Biochemist: The target is the ferredoxin subunit of methanesulfonate monooxygenase from Pseudomonadota: MNADDPTWSKLCSLAELKEDALHPMEIDGIPVLVVNGRDKRLVIPRSCPHMANSLAEGAFDGHVLTCTKHLWQWSIDEGGEPVGMAEAPLLCYETLESNGELFCRAATELKYEHEDDDA

The starting binder is a nanobody, numbered sequentially along its chain: QVQLVESGGGLVQPGGRLRLSCAASGFTGPNILIQWYRQSPGTERELVAAILLAAGLTDYGDSVKGRFTISRDNAKTTVYLEMNSLKPEDTATYYCSAQDGTKSYWGRGTQVTVSS

This is the structural model for those sequences.
Amino acid sequence: MNADDPTWSKLCSLAELKEDALHPMEIDGIPVLVVNGRDKRLVIPRSCPHMANSLAEGAFDGHVLTCTKHLWQWSIDEGGEPVGMAEAPLLCYETLESNGELFCRAATELKYEHEDDDA
Amino acid sequence: QVQLVESGGGLVQPGGRLRLSCAASGFTGPNILIQWYRQSPGTERELVAAILLAAGLTDYGDSVKGRFTISRDNAKTTVYLEMNSLKPEDTATYYCSAQDGTKSYWGRGTQVTVSS
């Protein structure tokens, strides 16, 4: 796979990502969150799977992401699987890393069921 | 290894107060989530309160907001649940639970009975 495929959009340089940190970003107008963990990196929607709250303000130790509203937690090492009280996994955008760059497929914003009340 | 020991349960009259303690030891992770759950016979366990030990962030179940307070000591080895304005509906076994990464731990529980 190379970056010439038009379905991939460049999100950022990997050199911009701080270890064990959350990086709010946008790709083609879609708000995303880069979760740069110790052992694994995910790109996720900013919304919490549980309720309206931003994960960009979450507590993150490099392995476990915690939402600040109801303290739901996800294992980043396990691809966003719920732990503890959490009852739903994180939705994840497809990513590709090539030549020190992070690419993402984000044709439409991934949304959780609680966000569909508008539709 | 991880150990959770609850204490402070008992019999109290409606409108009374109790303080539960969870002595917590043996954790290895940096961000430990401590939770209080309760369960009455024939019901599912209900989240009462939670605290992220390092950050001090808290959350409460809707049925106890404004009446219960979760806190921790300065050493972060004991988590407290201050229960005020107790109602008969608060009667349950209260469990301390800890999440350390992907691993969950549970205490044996302490009984709280609110009755005249």

Where do they meet?

Structural biologist: The site comprises the target's strand residues Val64, Thr66, Leu71, Gln73 and Ser75, with loop stretches Ala59 to Asp61, Thr68 to His70 and Val83 to Met85. All structures and outcomes here are computed predictions, untested by experiment.

Biochemist: What does aspartate in place of Gly101 do in CDR3?

Structural biologist: The modelled interface deteriorates. Either residue only grazes the target's Val64 and Val83, so the mutation may put charge near nonpolar groups, or cost glycine's flexibility, for no return.

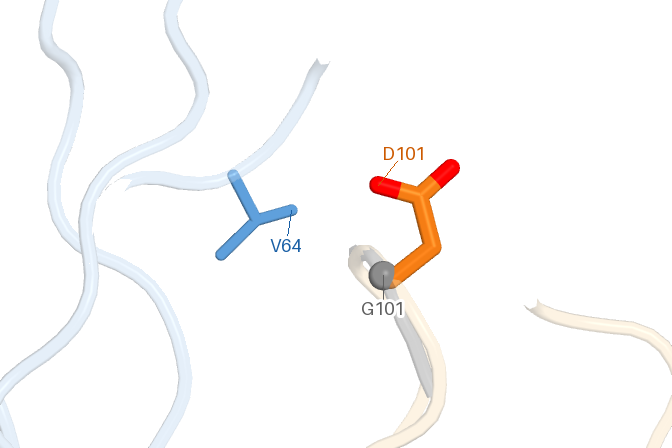
Aspartate in place of Gly101 near target Val64, with the old residue gray, the new orange and the target blue. Each close-up shows one of several predicted models, with close polar atoms joined by dashes; the discussion ignores those that don't recur across predictions.

Biochemist: And tyrosine in place of CDR2's Thr58, with aspartate in place of CDR3's Thr102?

Structural biologist: Again the modelled interface deteriorates. Thr102 rests against target Val83, whereas aspartate sits near target Glu78, which probably repels it. Binder Gln99 also loses its hydrogen bond to the target's Gly84 backbone. Tyr58 makes little contact but could share the blame.

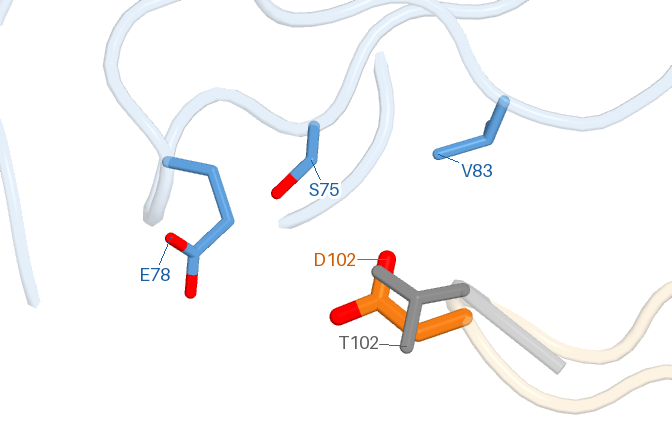
Aspartate in place of Thr102, with target Ser75, Glu78 and Val83.

Biochemist: What about serine in place of Asn31 and phenylalanine in place of Leu33 in CDR1, plus glutamine in place of Asp59 in CDR2?

Structural biologist: The modelled interface deteriorates sharply. Originally Asn31 meets target Asp61, Leu33 meets target Leu71 and Gln73, and Asp59 meets target His70 and Leu71. The variant has no reliable placement, so the cause is unclear.

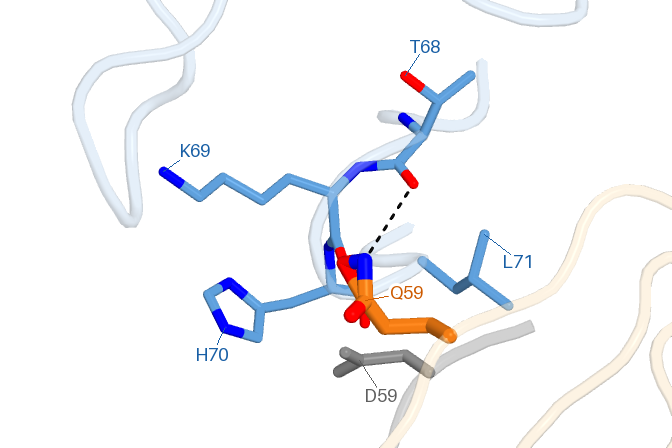
Glutamine in place of Asp59, with target Thr68 through Leu71.

Biochemist: Within CDR2, threonine in place of Ile51, phenylalanine in place of Leu57 and asparagine in place of Thr58?

Structural biologist: The modelled interface is essentially unchanged. Phenylalanine lies against target Thr68 as leucine does, and the other two positions still just brush target Leu71. The starting sequence remains the working design.

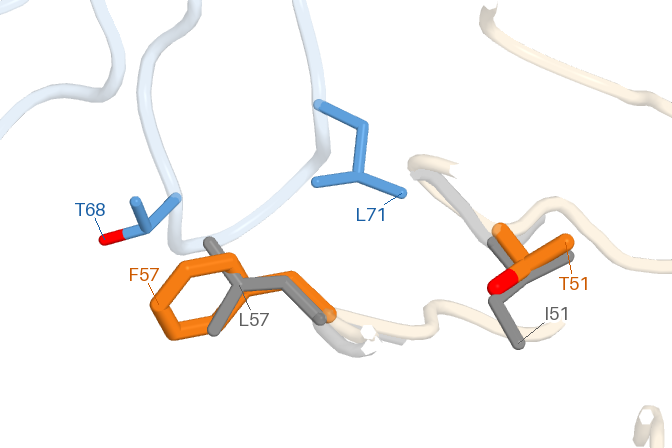
Phenylalanine in place of Leu57 and threonine in place of Ile51, with target Thr68 and Leu71.

Biochemist: Suppose phenylalanine in place of Leu57 comes with tyrosine in place of CDR3's Gln99?

Structural biologist: Then the modelled interface deteriorates, and the pose becomes uncertain. Phe57 is tolerated in the previous variant, so suspicion falls on losing Gln99, which contacts target Val83 and hydrogen-bonds to target Gly84.

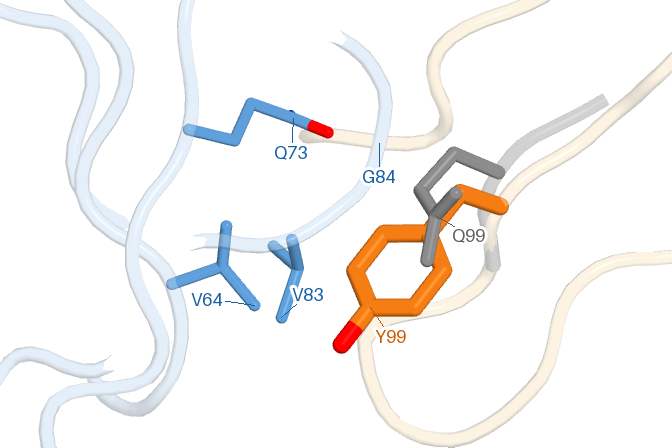
Tyrosine in place of Gln99, with target Val64, Gln73, Val83 and Gly84.

Biochemist: How about valine in place of both Leu33 and Gly101?

Structural biologist: This pair makes the modelled interface deteriorate. Val33 still meets target Leu71 and Gln73, while Val101 hardly reaches target Val83. The binder's Asn31 gains a backbone hydrogen bond to target Gln73, but its Gln99 bond and Thr102 packing disappear, suggesting a disturbed CDR3.

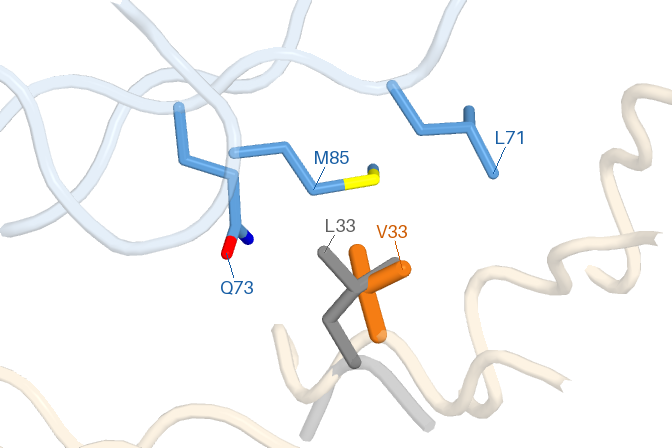
Valine in place of Leu33, with target Leu71, Gln73 and Met85.

Biochemist: And arginine in place of Leu33 with lysine in place of Gln35, both in CDR1?

Structural biologist: The modelled interface deteriorates, and the binder moves. Arg33 hydrogen-bonds to the target's backbone at Ala3, Asp5 and Trp8, and Lys35 forms a salt bridge with target Asp28. The charges probably suit the original nonpolar partners, target Leu71 and Met85, poorly.

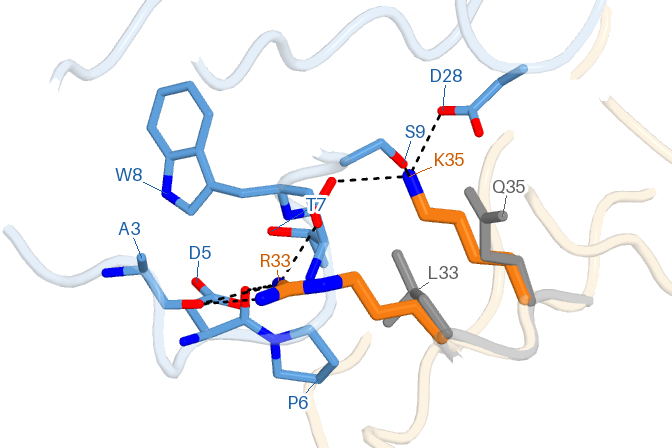
Arginine in place of Leu33 and lysine in place of Gln35 near target Trp8 and Asp28, with the old binder laid onto the new pose.

Biochemist: What about lysine in place of Pro30 and tyrosine in place of Asn31, also in CDR1?

Structural biologist: The modelled interface improves greatly, and this becomes the working design. Both positions keep contact with target Asp61, but Tyr31 also covers target Ala59 and Phe60, and its backbone hydrogen-bonds to target Gln73. Binder Leu33 and Leu52 pick up target Met85 and Leu71, respectively. The ring's broad surface plausibly helps, though the two mutations aren't separated here.

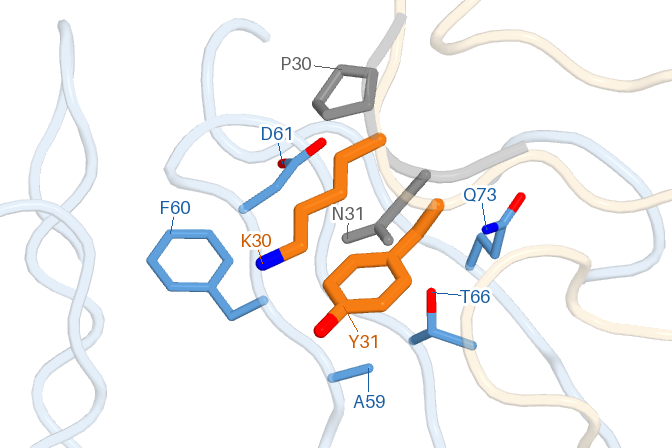
Lysine in place of Pro30 and tyrosine in place of Asn31, with target Ala59, Phe60, Asp61 and Gln73.

Biochemist: From there, lysine in place of Tyr31 and tyrosine in place of Leu33?

Structural biologist: The modelled interface deteriorates severely, leaving no trustworthy pose. Lysine removes the ring lying on the target's Ala59 to Asp61 loop, and tyrosine at 33 may crowd target Leu71 and Gln73.

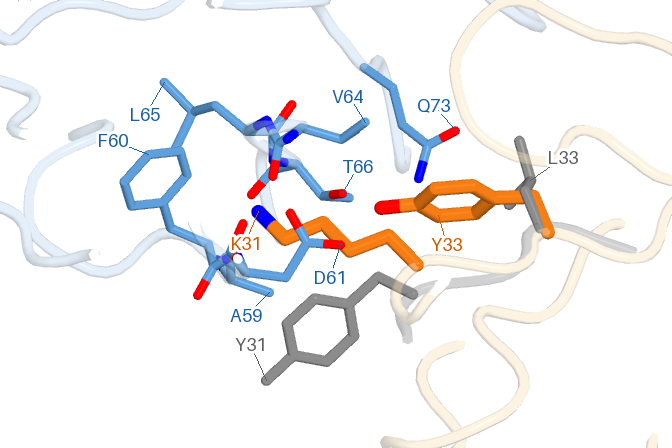
Lysine in place of Tyr31 and tyrosine in place of Leu33, laid onto the earlier pose near target Ala59, Phe60, Asp61 and Gln73.

Biochemist: Methionine in place of Leu33, proline in place of Ala50 and tryptophan in place of Ile51?

Structural biologist: Here too the modelled interface deteriorates greatly, and the binder cannot be placed with confidence. Leu33 and Ala50 both touch target Met85 in the working design. Proline might distort the strand entering CDR2, but any of the three could be responsible.

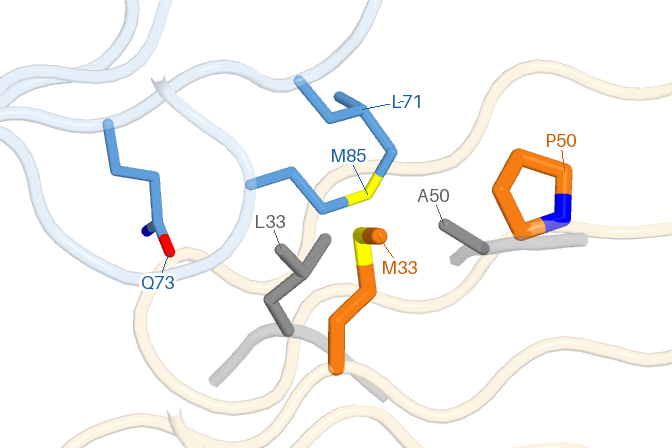
Methionine in place of Leu33 and proline in place of Ala50, with target Leu71, Gln73 and Met85.

Biochemist: What does valine in place of Leu33 do alone?

Structural biologist: The modelled interface improves, so Val33 joins the working design. It keeps target Leu71 and Gln73 but gives up Met85, while binder Leu52 loses target Thr66. Those losses don't explain the gain; perhaps the shorter branched side chain fits more easily. The earlier setback with Val33 may reflect Val101 or the different CDR1.

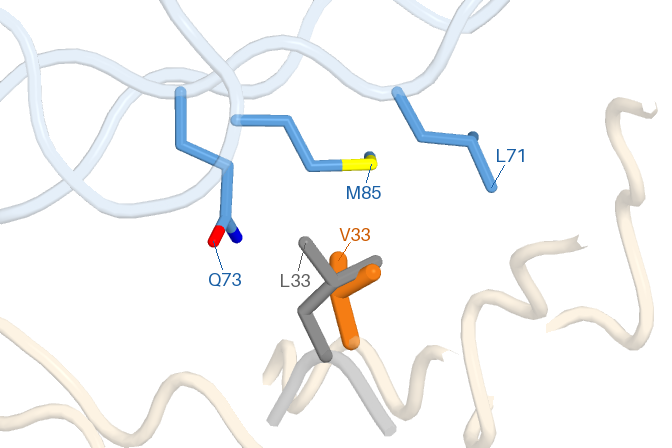
Valine in place of Leu33, beside target Leu71, Gln73 and Met85.

Biochemist: And alanine in place of Gly29 and valine in place of Ile32 in CDR1, with leucine in place of Ala55 in CDR2?

Structural biologist: Together they improve the modelled interface, and all are carried forward. None of the old residues touches the target consistently. Ala29 now grazes target Asp61 and Leu55 grazes target Ala59, while Val32 makes no lasting contact. Such light touches leave the gain largely unexplained.

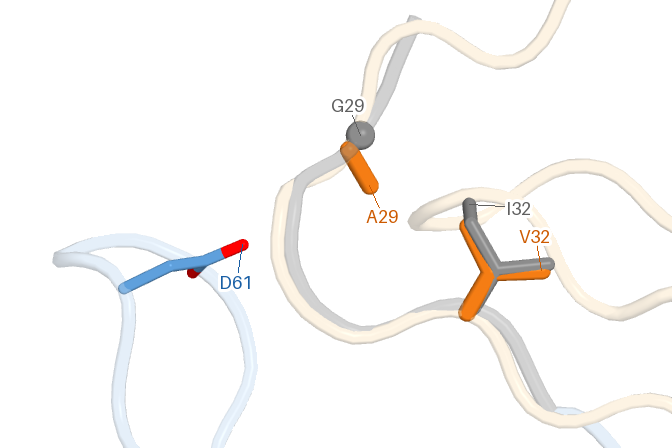
Alanine in place of Gly29 and valine in place of Ile32, with target Asp61.

Biochemist: Arginine in place of Tyr31, with threonine in place of Ile51?

Structural biologist: The modelled interface deteriorates steeply. Arginine might seem a match for target Asp61, but it forms no salt bridge and loses target Phe60. The binder's Lys30 contact and Gln99 hydrogen bond also go. Thr51 remains peripheral and is tolerated in an earlier variant, which points to position 31.

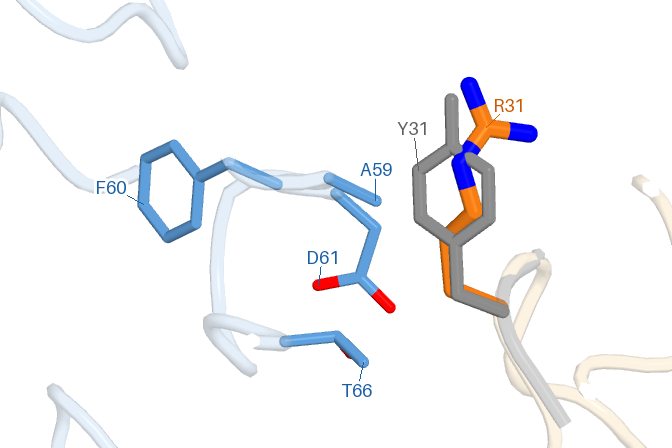
Arginine in place of Tyr31, with target Ala59, Phe60, Asp61 and Thr66.

Biochemist: What about asparagine in place of Gln35?

Structural biologist: The modelled interface stays about level. The shorter amide still reaches target Met85, and the working design keeps glutamine.

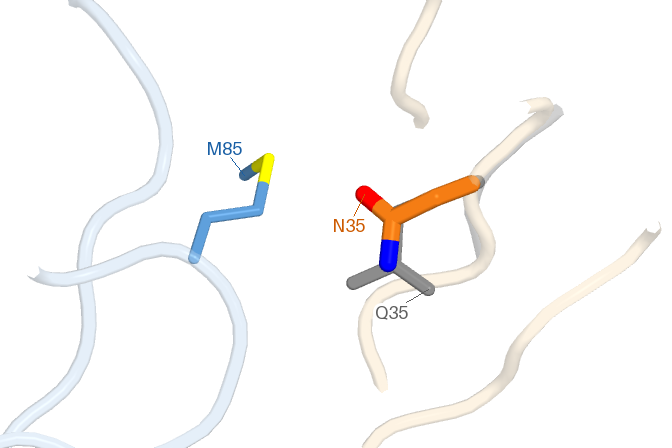
Asparagine in place of Gln35, with target Met85.

Biochemist: And asparagine in place of Tyr31 with leucine in place of Val33, restoring the starting residues?

Structural biologist: The modelled interface deteriorates greatly. Asn31 keeps the backbone bond to target Gln73 but no longer covers target Ala59 to Asp61. Leu33 regains target Met85 and binder Asp59 gains target Leu71, without compensating. Both reversals probably contribute.

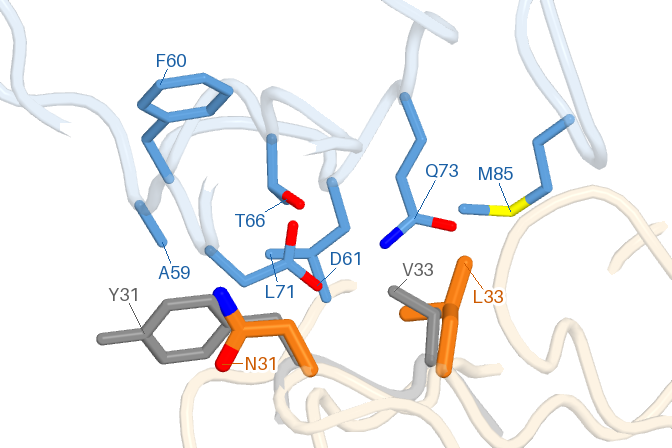
Asparagine in place of Tyr31 and leucine in place of Val33, with target Ala59 to Asp61, Leu71, Gln73 and Met85.

Biochemist: Threonine in place of Leu57, with glutamine in place of CDR3's Ser104?

Structural biologist: There is no appreciable change in the modelled interface. Position 57 trades target Thr68 for Leu71, and Gln104 only skims target Gly84. Neither mutation is kept.

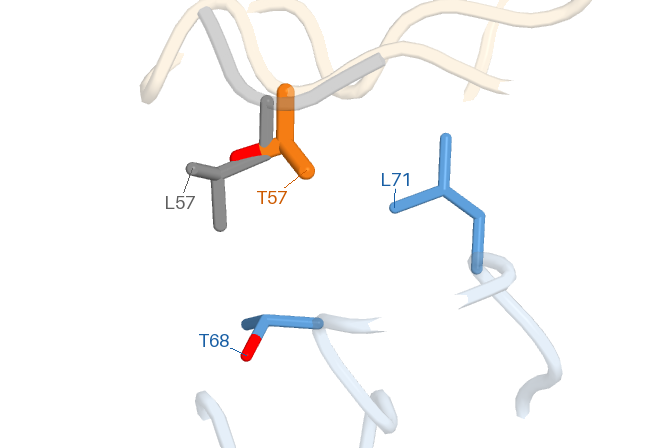
Threonine in place of Leu57, with target Thr68 and Leu71.

Biochemist: Which design is best overall?

Structural biologist: The one carrying Ala29, Lys30, Tyr31, Val32, Val33 and Leu55: QVQLVESGGGLVQPGGRLRLSCAASGFTAKYVVIQWYRQSPGTERELVAAILLALGLTDYGDSVKGRFTISRDNAKTTVYLEMNSLKPEDTATYYCSAQDGTKSYWGRGTQVTVSS

Its modelled interface is greatly improved over the start and is predicted with confidence.

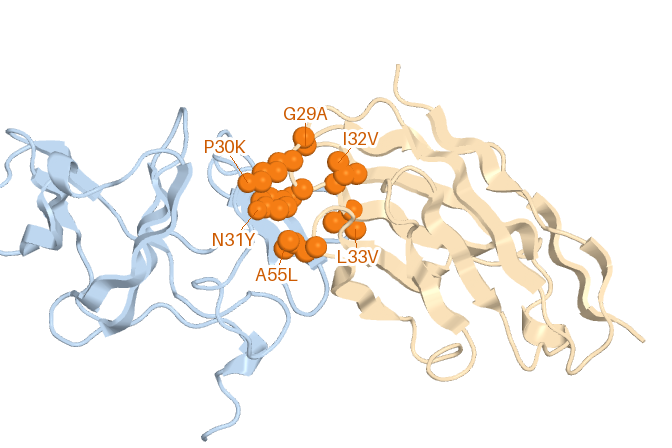
The whole final complex, with the target pale blue, the binder pale orange and side chains that differ from the start as orange spheres.

Biochemist: So what does this target want from a binder?

Structural biologist: The predictions favor a CDR1 with tyrosine at 31, spreading its ring over target Ala59, Phe60 and Asp61, and compact, nonpolar valine at 33 against target Leu71 and Gln73. Lys30 adjoins target Asp61, though its own contribution is unknown.

They also favor keeping binder Gln99 bonded to the target's Gly84 backbone. Binder Gln35, framework Leu47 and Ala50 surround target Met85, with either amide serving at 35. Binder Leu52 covers target Thr66 and Leu71, binder Asp59 meets target His70, and position 57 appears to accept varied side chains.

The changes to avoid, mostly judged from combined mutations, are small polar or positive residues at 31, bulky or charged ones at 33, and aspartate at 101 or 102.